Side-chain replacements in a minibinder against a HicB-like antitoxin

The target is a HicB-like antitoxin domain-containing protein from Gammaproteobacteria: MKYAVVFTQAEKSTDYQVSVPDLPGCQITEKTIDLGMEEVTKAIQSHLAILAEYGEKIPNAQGLEQHRKNHILANPHTFAHAFWAIVSIDITPYLGKSHKINVTLPELLIAQIDDKVSKSSDYKTRSGFIASACFAELQK

The starting minibinder has this sequence: SGEILRRILKLVGETAEFVASKIEDERKKKKVIFYKNRAQAIMETIAAEEPDEAKLRERMRRIFRHFLRELRKLDPGVDYDGYEAQADRILDS

Co-folded model of the target and the binder:
């Protein structure tokens, strides 16, 4: 899942306020952009863990460009010069306990999945890739 | 239902304010604010989507209890059982 994050600075402050539009209330304050990115990643993971623990729905991520446009329209003073970034999160751990199932997939598709998993830091396992893709399709 | 939401959100805020007043460490104070904002936002989302009043109250109760567990890790000396009882009175009303 690719969650948009937005960095703003209050007047007379050097601190960054970092918020996650797709996860309301997921916001932090840090002194640097690098710390902000590190700490907001942990904050997203913590927020998703709570949603998963209590069976709450994990929000689908909307595009960064749509969030940026909407935020500038709603509050141009705050967001005209805001810094936007993307945090890539493997949401598979937050989808509940894993169960083994037997499925049949086309051989070429399996090979393409395995090749992607071996070359990407976004996916650790074949089953992790399949779960992430299914979740994304179910959110459409 | 809107009154219950308003009262539980207020209790979250009051609990956070009290715990923050006991803490001297600025990093821990920032964590209290983070936990407060997250608990209130999740409760607001639940309230907007859950039409069953009994389910709504139980879902908010779980989030409030989790919020207290997080605060207890920051400052174990506060009477969190008292705050849990106040939340139960609101949610059982």
């Amino acid at each position: 899942m690719k969650y948009a994050v937005v960095f703003t600075q209050a007047e007379k402050s050097t601190d960054y306020q970092v918020s996650v539009p797709d996860l309301p209330g997921c916001q932090i304050t840090e002194k640097t952009i690098d710390l902000g990115m590190e700490e907001v990643t942990k904050a997203i993971q913590s927020h998703l863990a709570i949603l998963a623990e209590y069976g709450e729905k994990i929000p689908n991520a909307q595009g960064l460009e749509q969030h940026r446009k909407n935020h500038i329209l709603a509050n141009p003073h705050t967001f005209a010069h805001a810094f936007w970034a993307i945090v890539s999160i493997d949401i598979t751990p937050y989808l509940g306990k894993s169960h083994k199932i037997n499925v049949t997939l086309p051989e070429l598709l399996i090979a393409q999945i395995d090749d992607k998993v071996s070359k990407s830091s976004d996916y650790k396992t074949r089953s992790g890739f399949i779960a992430s893709a299914c979740f994304a399709e179910l959110q459409k | 239902s809107g009154e219950i939401l308003r009262r539980i959100l207020k209790l979250v805020g009051e609990t956070a304010e009290f715990v923050a007043s006991k803490i001297e460490d600025e990093r821990k104070k920032k964590k209290v604010i983070f936990y407060k904002n997250r608990a209130q936002a999740i409760m607001e989302t639940i309230a907007a989507e859950e039409p069953d009043e009994a389910k709504l109250r139980e879902r908010m109760r779980r989030i409030f209890r989790h919020f207290l567990r997080e605060l207890r890790k920051l400052d174990p000396g506060v009477d969190y059982d008292g705050y849990e009882a106040q939340a139960d009175r609101i949610l059982d009303s």

Every structure and outcome described here is a model's prediction, and none comes from an experiment.

What happens if we change isoleucine 42 to histidine, in the binder's second helix?

Prediction: The candidate is strongly disfavored by the calculation, and the starting design remains the parent sequence, the one on which the next replacement is made. Ile42 rests against the target's His47 and Leu51, whereas the histidine version cannot be placed reliably on the target. A flat, polar ring is probably a poor substitute for branched hydrocarbon beside a leucine.

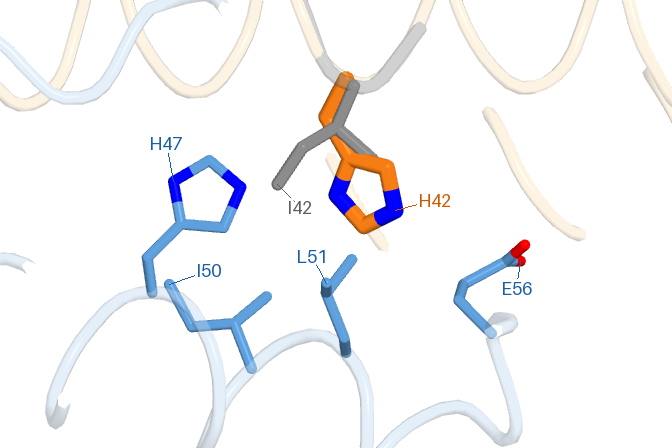
Isoleucine 42 to histidine, laid onto the parent's pose near target His47 and Leu51, with the old side chain gray, the new one orange and target residues blue. Throughout, dashed lines are the polar contacts of just the one model drawn; the description keeps to bonds found in a majority of the models.

How does arginine 62 to leucine, in the third helix, compare with the parent sequence?

Prediction: It comes out far behind. Arg62 lies against the target's Tyr54, and with leucine the model finds no convincing arrangement of the complex. Arginine offers an aromatic ring both a long chain and a flat, charged tip, so hydrophobicity alone may be insufficient here.

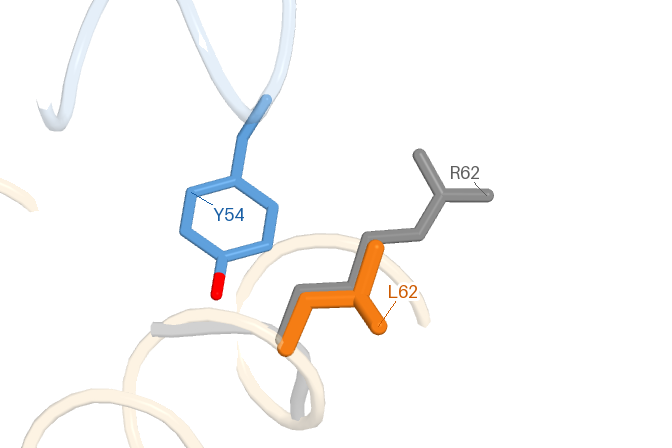
Arginine 62 to leucine, superimposed on the parent's pose beside target Tyr54.

What does arginine 59 to lysine do in the same helix?

Prediction: Predicted affinity decreases sharply. Arg59 forms a salt bridge with the target's Glu56, and although lysine keeps the charge, its binding mode is uncertain. The bridge may depend on arginine's longer reach and broader array of hydrogen-bond donors.

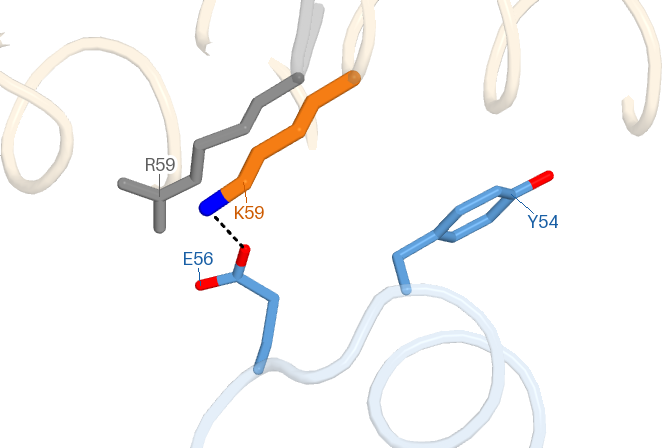
Arginine 59 to lysine, with target Tyr54 and Glu56.

Back on the second helix, how does arginine 38 to asparagine fare?

Prediction: This candidate is inferior by the score. Arg38 hydrogen-bonds to the target's Ser46 and lies along its His47 and Ile50. Asparagine is plausibly too short and polar to cover that surface, though there is no dependable model of the complex to confirm it.

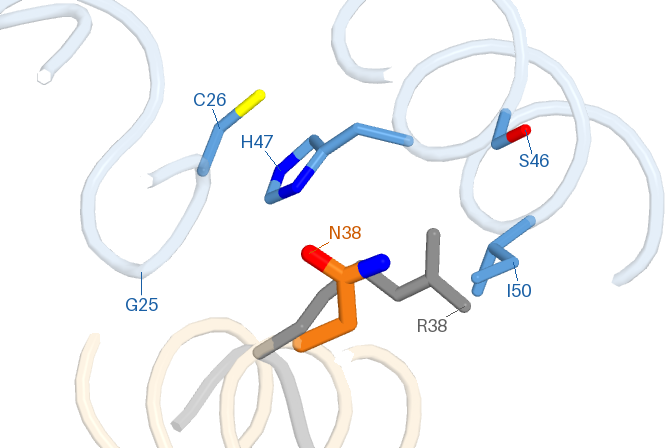
Arginine 38 to asparagine, with target Ser46, His47 and Ile50.

Suppose we change phenylalanine 34 to glycine, a turn earlier in that helix. What follows?

Prediction: The calculation disfavors it. Phe34 sits against the target's Ile28 and Ala43, while glycine keeps no consistent contact. The binder also loses the bond from Arg38 to target Ser46 and the contact of Ile46 with target Glu56, although His66 gains a hydrogen bond to target Glu53. Removing the side chain may leave this patch uncovered or loosen the helix.

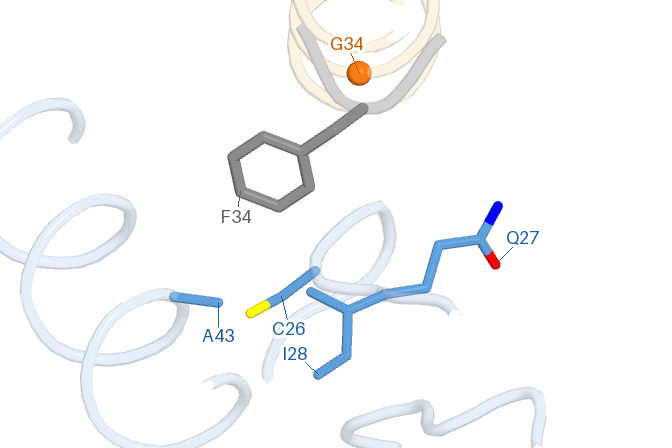
Phenylalanine 34 to glycine, with target Ile28 and Ala43.

Where does histidine 66 to methionine, in the third helix, stand?

Prediction: It falls far behind the parent sequence. His66 touches the target's Ile50 and Tyr54 and hydrogen-bonds to that tyrosine. The methionine candidate has no well-defined position on the target, perhaps because a flexible thioether reproduces neither the ring's shape nor its hydrogen bonding.

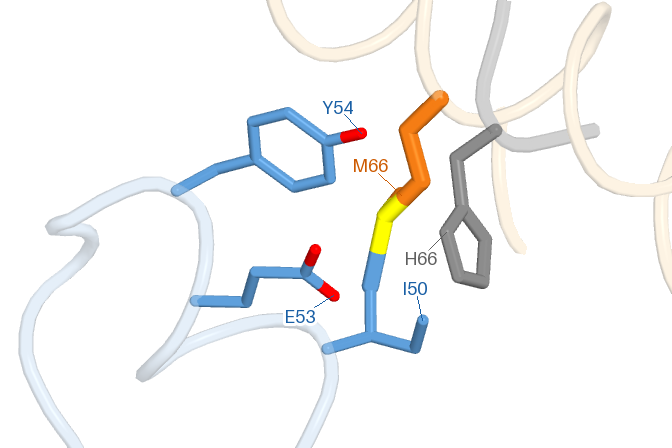
Histidine 66 to methionine, with target Ile50, Glu53 and Tyr54.

What should we expect from arginine 62 to glutamine?

Prediction: Computed affinity decreases. Where arginine leans on the target's Tyr54, glutamine finds no lasting partner, and the binder adopts a different pose. Taken with the leucine result, this suggests that the site prefers arginine's length or charge to a shorter, neutral side chain.

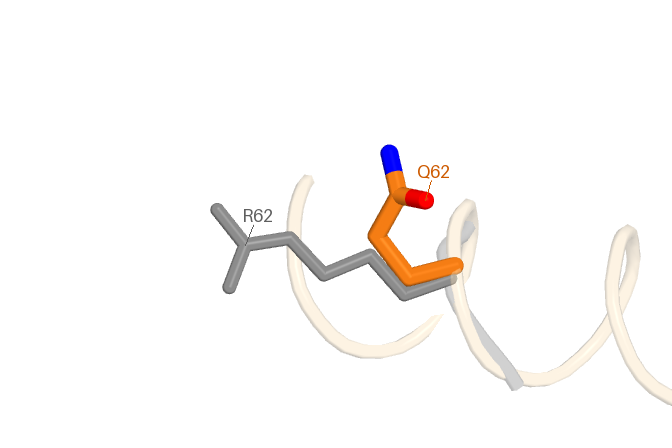
Arginine 62 to glutamine, with the parent binder laid onto the new pose and no target residue close enough to draw.

How does the design respond to phenylalanine 34 to proline?

Prediction: The two are about level, and the parent sequence stays. Proline gives up the packing against target Ile28 and Ala43 and only grazes target Gly25 and Gln27, so the aromatic ring appears dispensable. Binder Arg38 loses its bond to target Ser46 here too, which makes that loss alone an unlikely explanation for the glycine result.

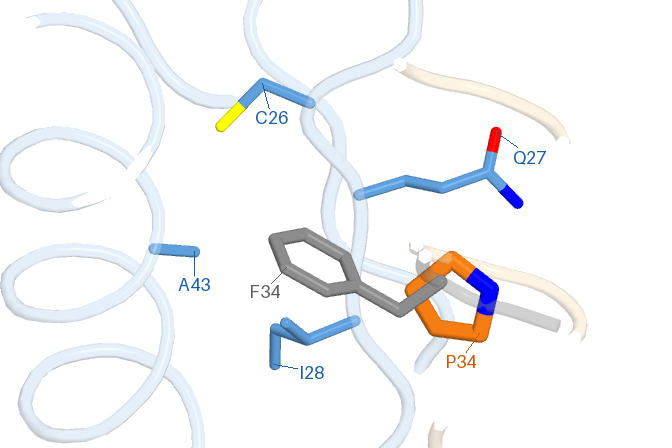
Phenylalanine 34 to proline, with target Gln27, Ile28 and Ala43.

What is the effect of arginine 69 to serine, farther along the third helix?

Prediction: The candidate is far inferior by the score. Arg69 makes a salt bridge with the target's Glu53 and a hydrogen bond to its Tyr54. Serine is uncharged and probably too short to reach either, and the model no longer settles on a trustworthy complex.

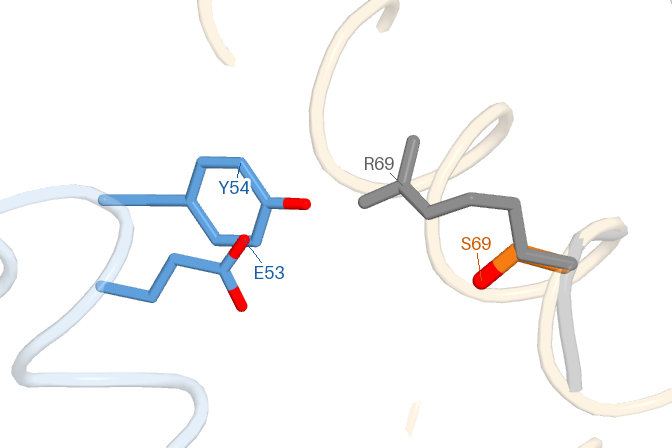
Arginine 69 to serine, overlaid on the parent's pose beside target Glu53 and Tyr54.

And isoleucine 42 to valine?

Prediction: Modelled affinity decreases steeply. Valine is only one carbon smaller than the isoleucine that meets target His47 and Leu51, yet the binder's placement becomes unreliable. Considered alongside histidine, this points to a need for a particular size and shape as well as nonpolar character.

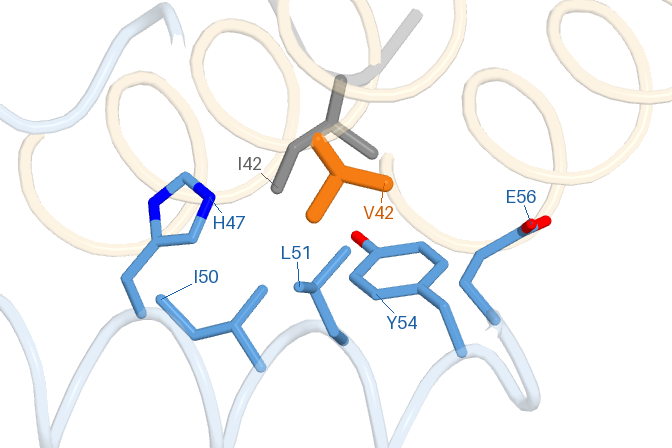
Isoleucine 42 to valine, with target His47, Ile50 and Leu51.

What does the calculation make of histidine 66 to phenylalanine?

Prediction: It is heavily disfavored. Phenylalanine retains a ring that could in principle meet target Ile50 and Tyr54, but no credible pose emerges. Both it and methionine lack histidine's ring nitrogens, so the hydrogen bond to Tyr54 is a reasonable suspect for what is missing.

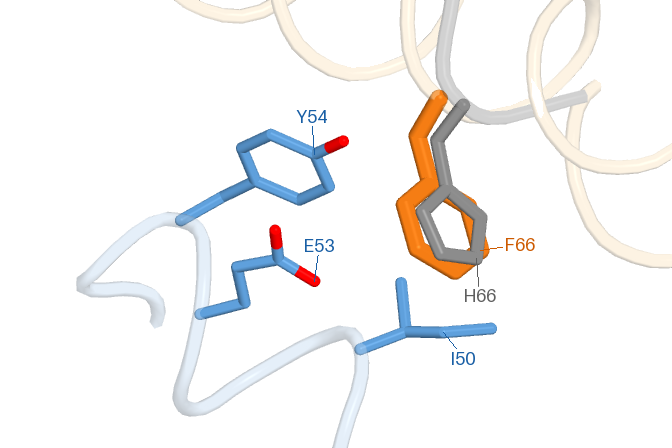
Histidine 66 to phenylalanine, with target Ile50, Glu53 and Tyr54.

Moving to the fourth helix, what comes of alanine 87 to glycine?

Prediction: The candidate comes out ahead and becomes the parent sequence. Neither alanine nor glycine is in regular contact with the target here, and elsewhere binder Arg69 loses its salt bridge to target Glu53. The contacts do not explain the gain.

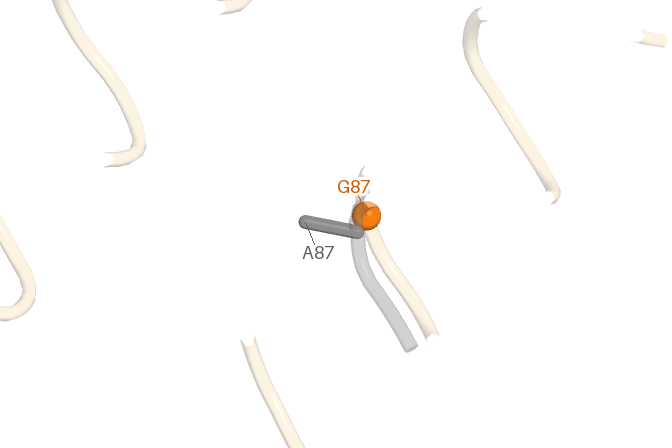
Alanine 87 to glycine, with no target residue near enough to show.

With Gly87 carried forward, how does arginine 38 to aspartate do?

Prediction: Expected affinity decreases greatly. Aspartate touches and hydrogen-bonds to the target's His47, but lacks arginine's contacts with Ser46 and Ile50. Binder Phe34 also shifts from target Ile28 to Ser46. The new hydrogen bond apparently cannot make up for the shorter reach, the reversed charge, or both.

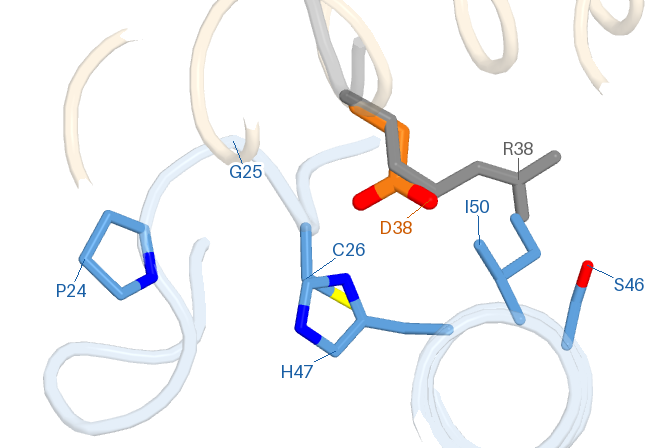
Arginine 38 to aspartate, with target Ser46, His47 and Ile50.

What about arginine 38 to methionine on the same parent sequence?

Prediction: It is inferior by the score. Methionine preserves the packing on target His47 and Ile50 but not the bond to Ser46. Elsewhere, binder Tyr35 gains contact with target Ile50, Ile42 meets target Tyr54, and Arg62 bonds to that tyrosine's backbone. Against this, Phe34 leaves target Ile28, Ile46 leaves target Glu56, and Arg69 loses its bond to Tyr54. With so much rearranged, the cost cannot be assigned to one contact.

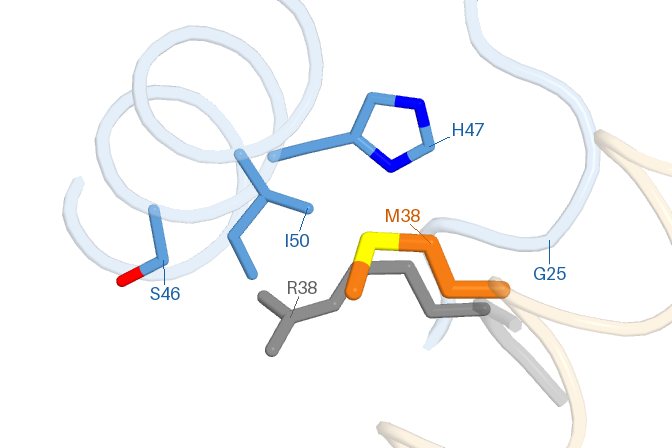
Arginine 38 to methionine, with target Gly25, Ser46, His47 and Ile50.

Which way does phenylalanine 34 to methionine move the design?

Prediction: Predicted affinity increases, and Met34 joins Gly87 in the parent sequence. In place of the ring's packing on target Ile28 and Ala43, methionine only brushes those residues, along with Gly25 and Gln27. Tighter packing therefore does not account for the result. A flexible side chain may simply be easier to accommodate here, while still offering some cover that glycine cannot.

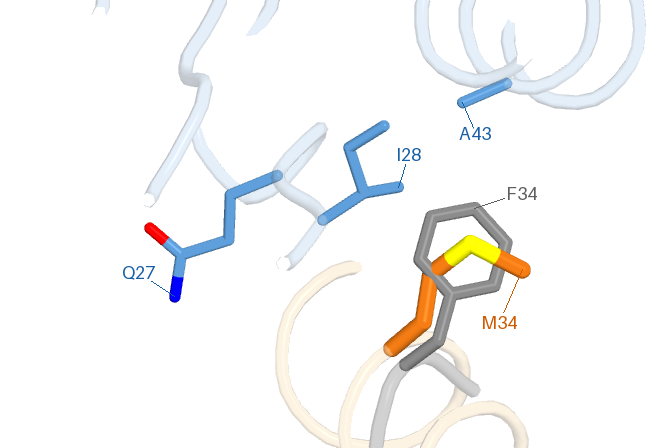
Phenylalanine 34 to methionine, with target Gln27, Ile28 and Ala43.

How does this parent sequence take isoleucine 42 to asparagine?

Prediction: The candidate lands far behind. Ile42 rests on the target's Leu51 in this parent, and with asparagine the model cannot say with confidence where the binder sits. A small polar amide presumably offers the leucine little, in keeping with the other replacements at this position.

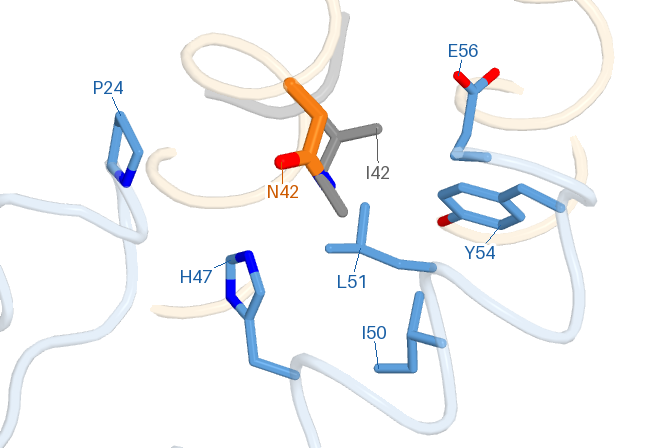
Isoleucine 42 to asparagine, with target His47, Ile50 and Leu51.

Next door in the second helix, what results from alanine 41 to glycine?

Prediction: The calculation favors it, so Gly41 is carried forward. Alanine's methyl group sits against the target's Pro24, whereas glycine only skims Pro24 and Gly25. The backbone of binder Arg38 now hydrogen-bonds to the backbone of target Gly25, while its bond to Ser46 disappears. Binder Asn37 gains contact with target Gln27, and Ile42 regains target His47. Removing the methyl probably lets the helix settle closer to the target's loop.

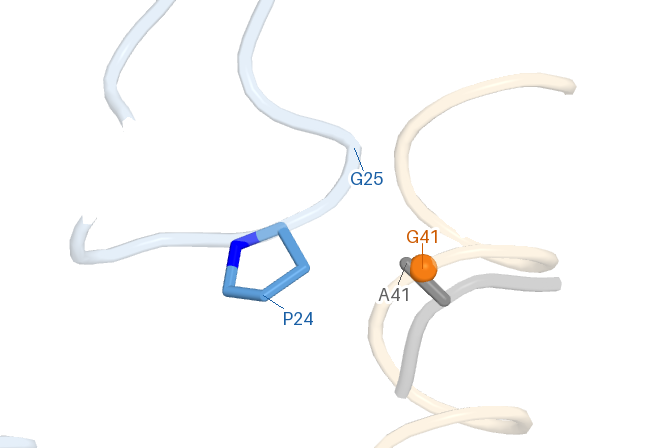
Alanine 41 to glycine, with target Pro24 and Gly25.

With Met34 and Gly41 in place, what does arginine 38 to methionine give?

Prediction: The result is essentially a tie, and the parent sequence keeps arginine. Methionine retains the backbone bond to target Gly25 and the contact with His47, exchanging Ile50 for Cys26 and Ala43. Binder Met34 settles onto target Ile28 and Ala43, and Ile42 picks up target Ile50. The same replacement is disfavored on the earlier parent, and the difference may be that arginine now has no Ser46 bond to lose.

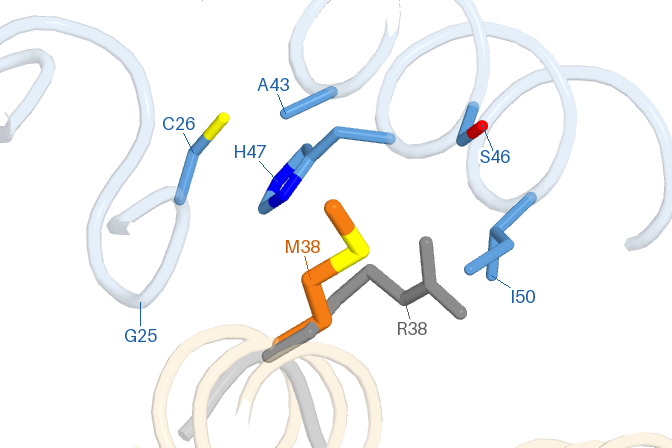
Arginine 38 to methionine, with target Gly25, Cys26, Ala43 and His47.

How does arginine 38 to valine compare?

Prediction: It is strongly disfavored by the calculation. Valine still touches the target's His47 and Ile50, but the backbone bond to Gly25 is gone, as are the contacts of binder Ile42 with target His47 and binder Ile46 with target Glu56. A short side chain that branches beside the backbone may keep the helix from seating as it does with arginine or methionine.

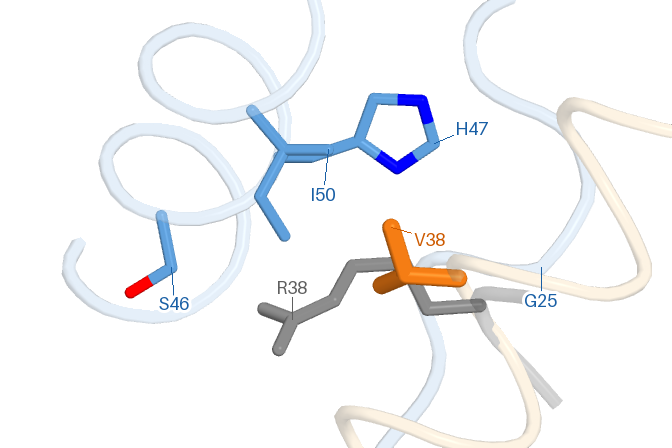
Arginine 38 to valine, with target Gly25, His47 and Ile50.

The best design overall combines phenylalanine 34 to methionine, alanine 41 to glycine and alanine 87 to glycine. It comes out far ahead of the start in the prediction, and its interface is modelled with confidence.

Its sequence is: SGEILRRILKLVGETAEFVASKIEDERKKKKVIMYKNRAQGIMETIAAEEPDEAKLRERMRRIFRHFLRELRKLDPGVDYDGYEAQGDRILDS

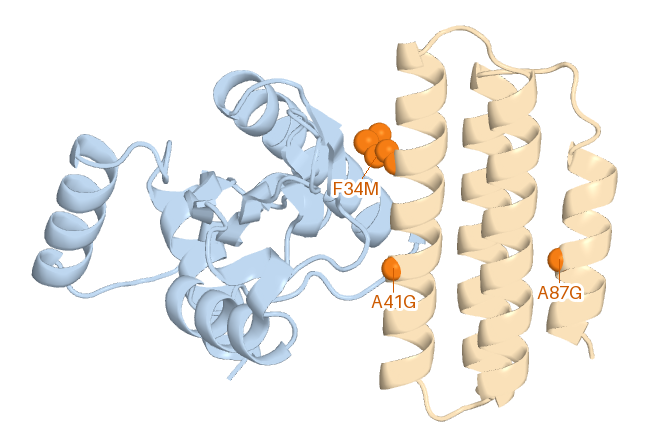
The whole final complex, with the target pale blue, the binder pale orange and the side chains that differ from the start as orange spheres.

What, then, does this target want from a binder? On the binder's second helix, the predictions favor isoleucine at 42 against target His47 and Leu51, and glycine at 41 facing the target loop at Pro24 and Gly25, with binder Asn37 and Ile46 making contacts on either side. Position 38 does best with a long side chain unbranched near the backbone: arginine, or about equally methionine once Met34 and Gly41 are present. Methionine is preferred at 34, where light contact seems enough. Away from the interface, glycine is favored at 87 for reasons the contacts leave open.

On the third helix, the predictions favor keeping Arg59 paired with target Glu56, and surrounding target Tyr54 with Arg62, Ile63, His66 and Arg69, the last two supplying hydrogen bonds. They argue against shortening those arginines, even to lysine at 59, and against nonpolar substitutes for His66. They likewise advise avoiding glycine at 34, short side chains at 38, and smaller or more polar ones at 42.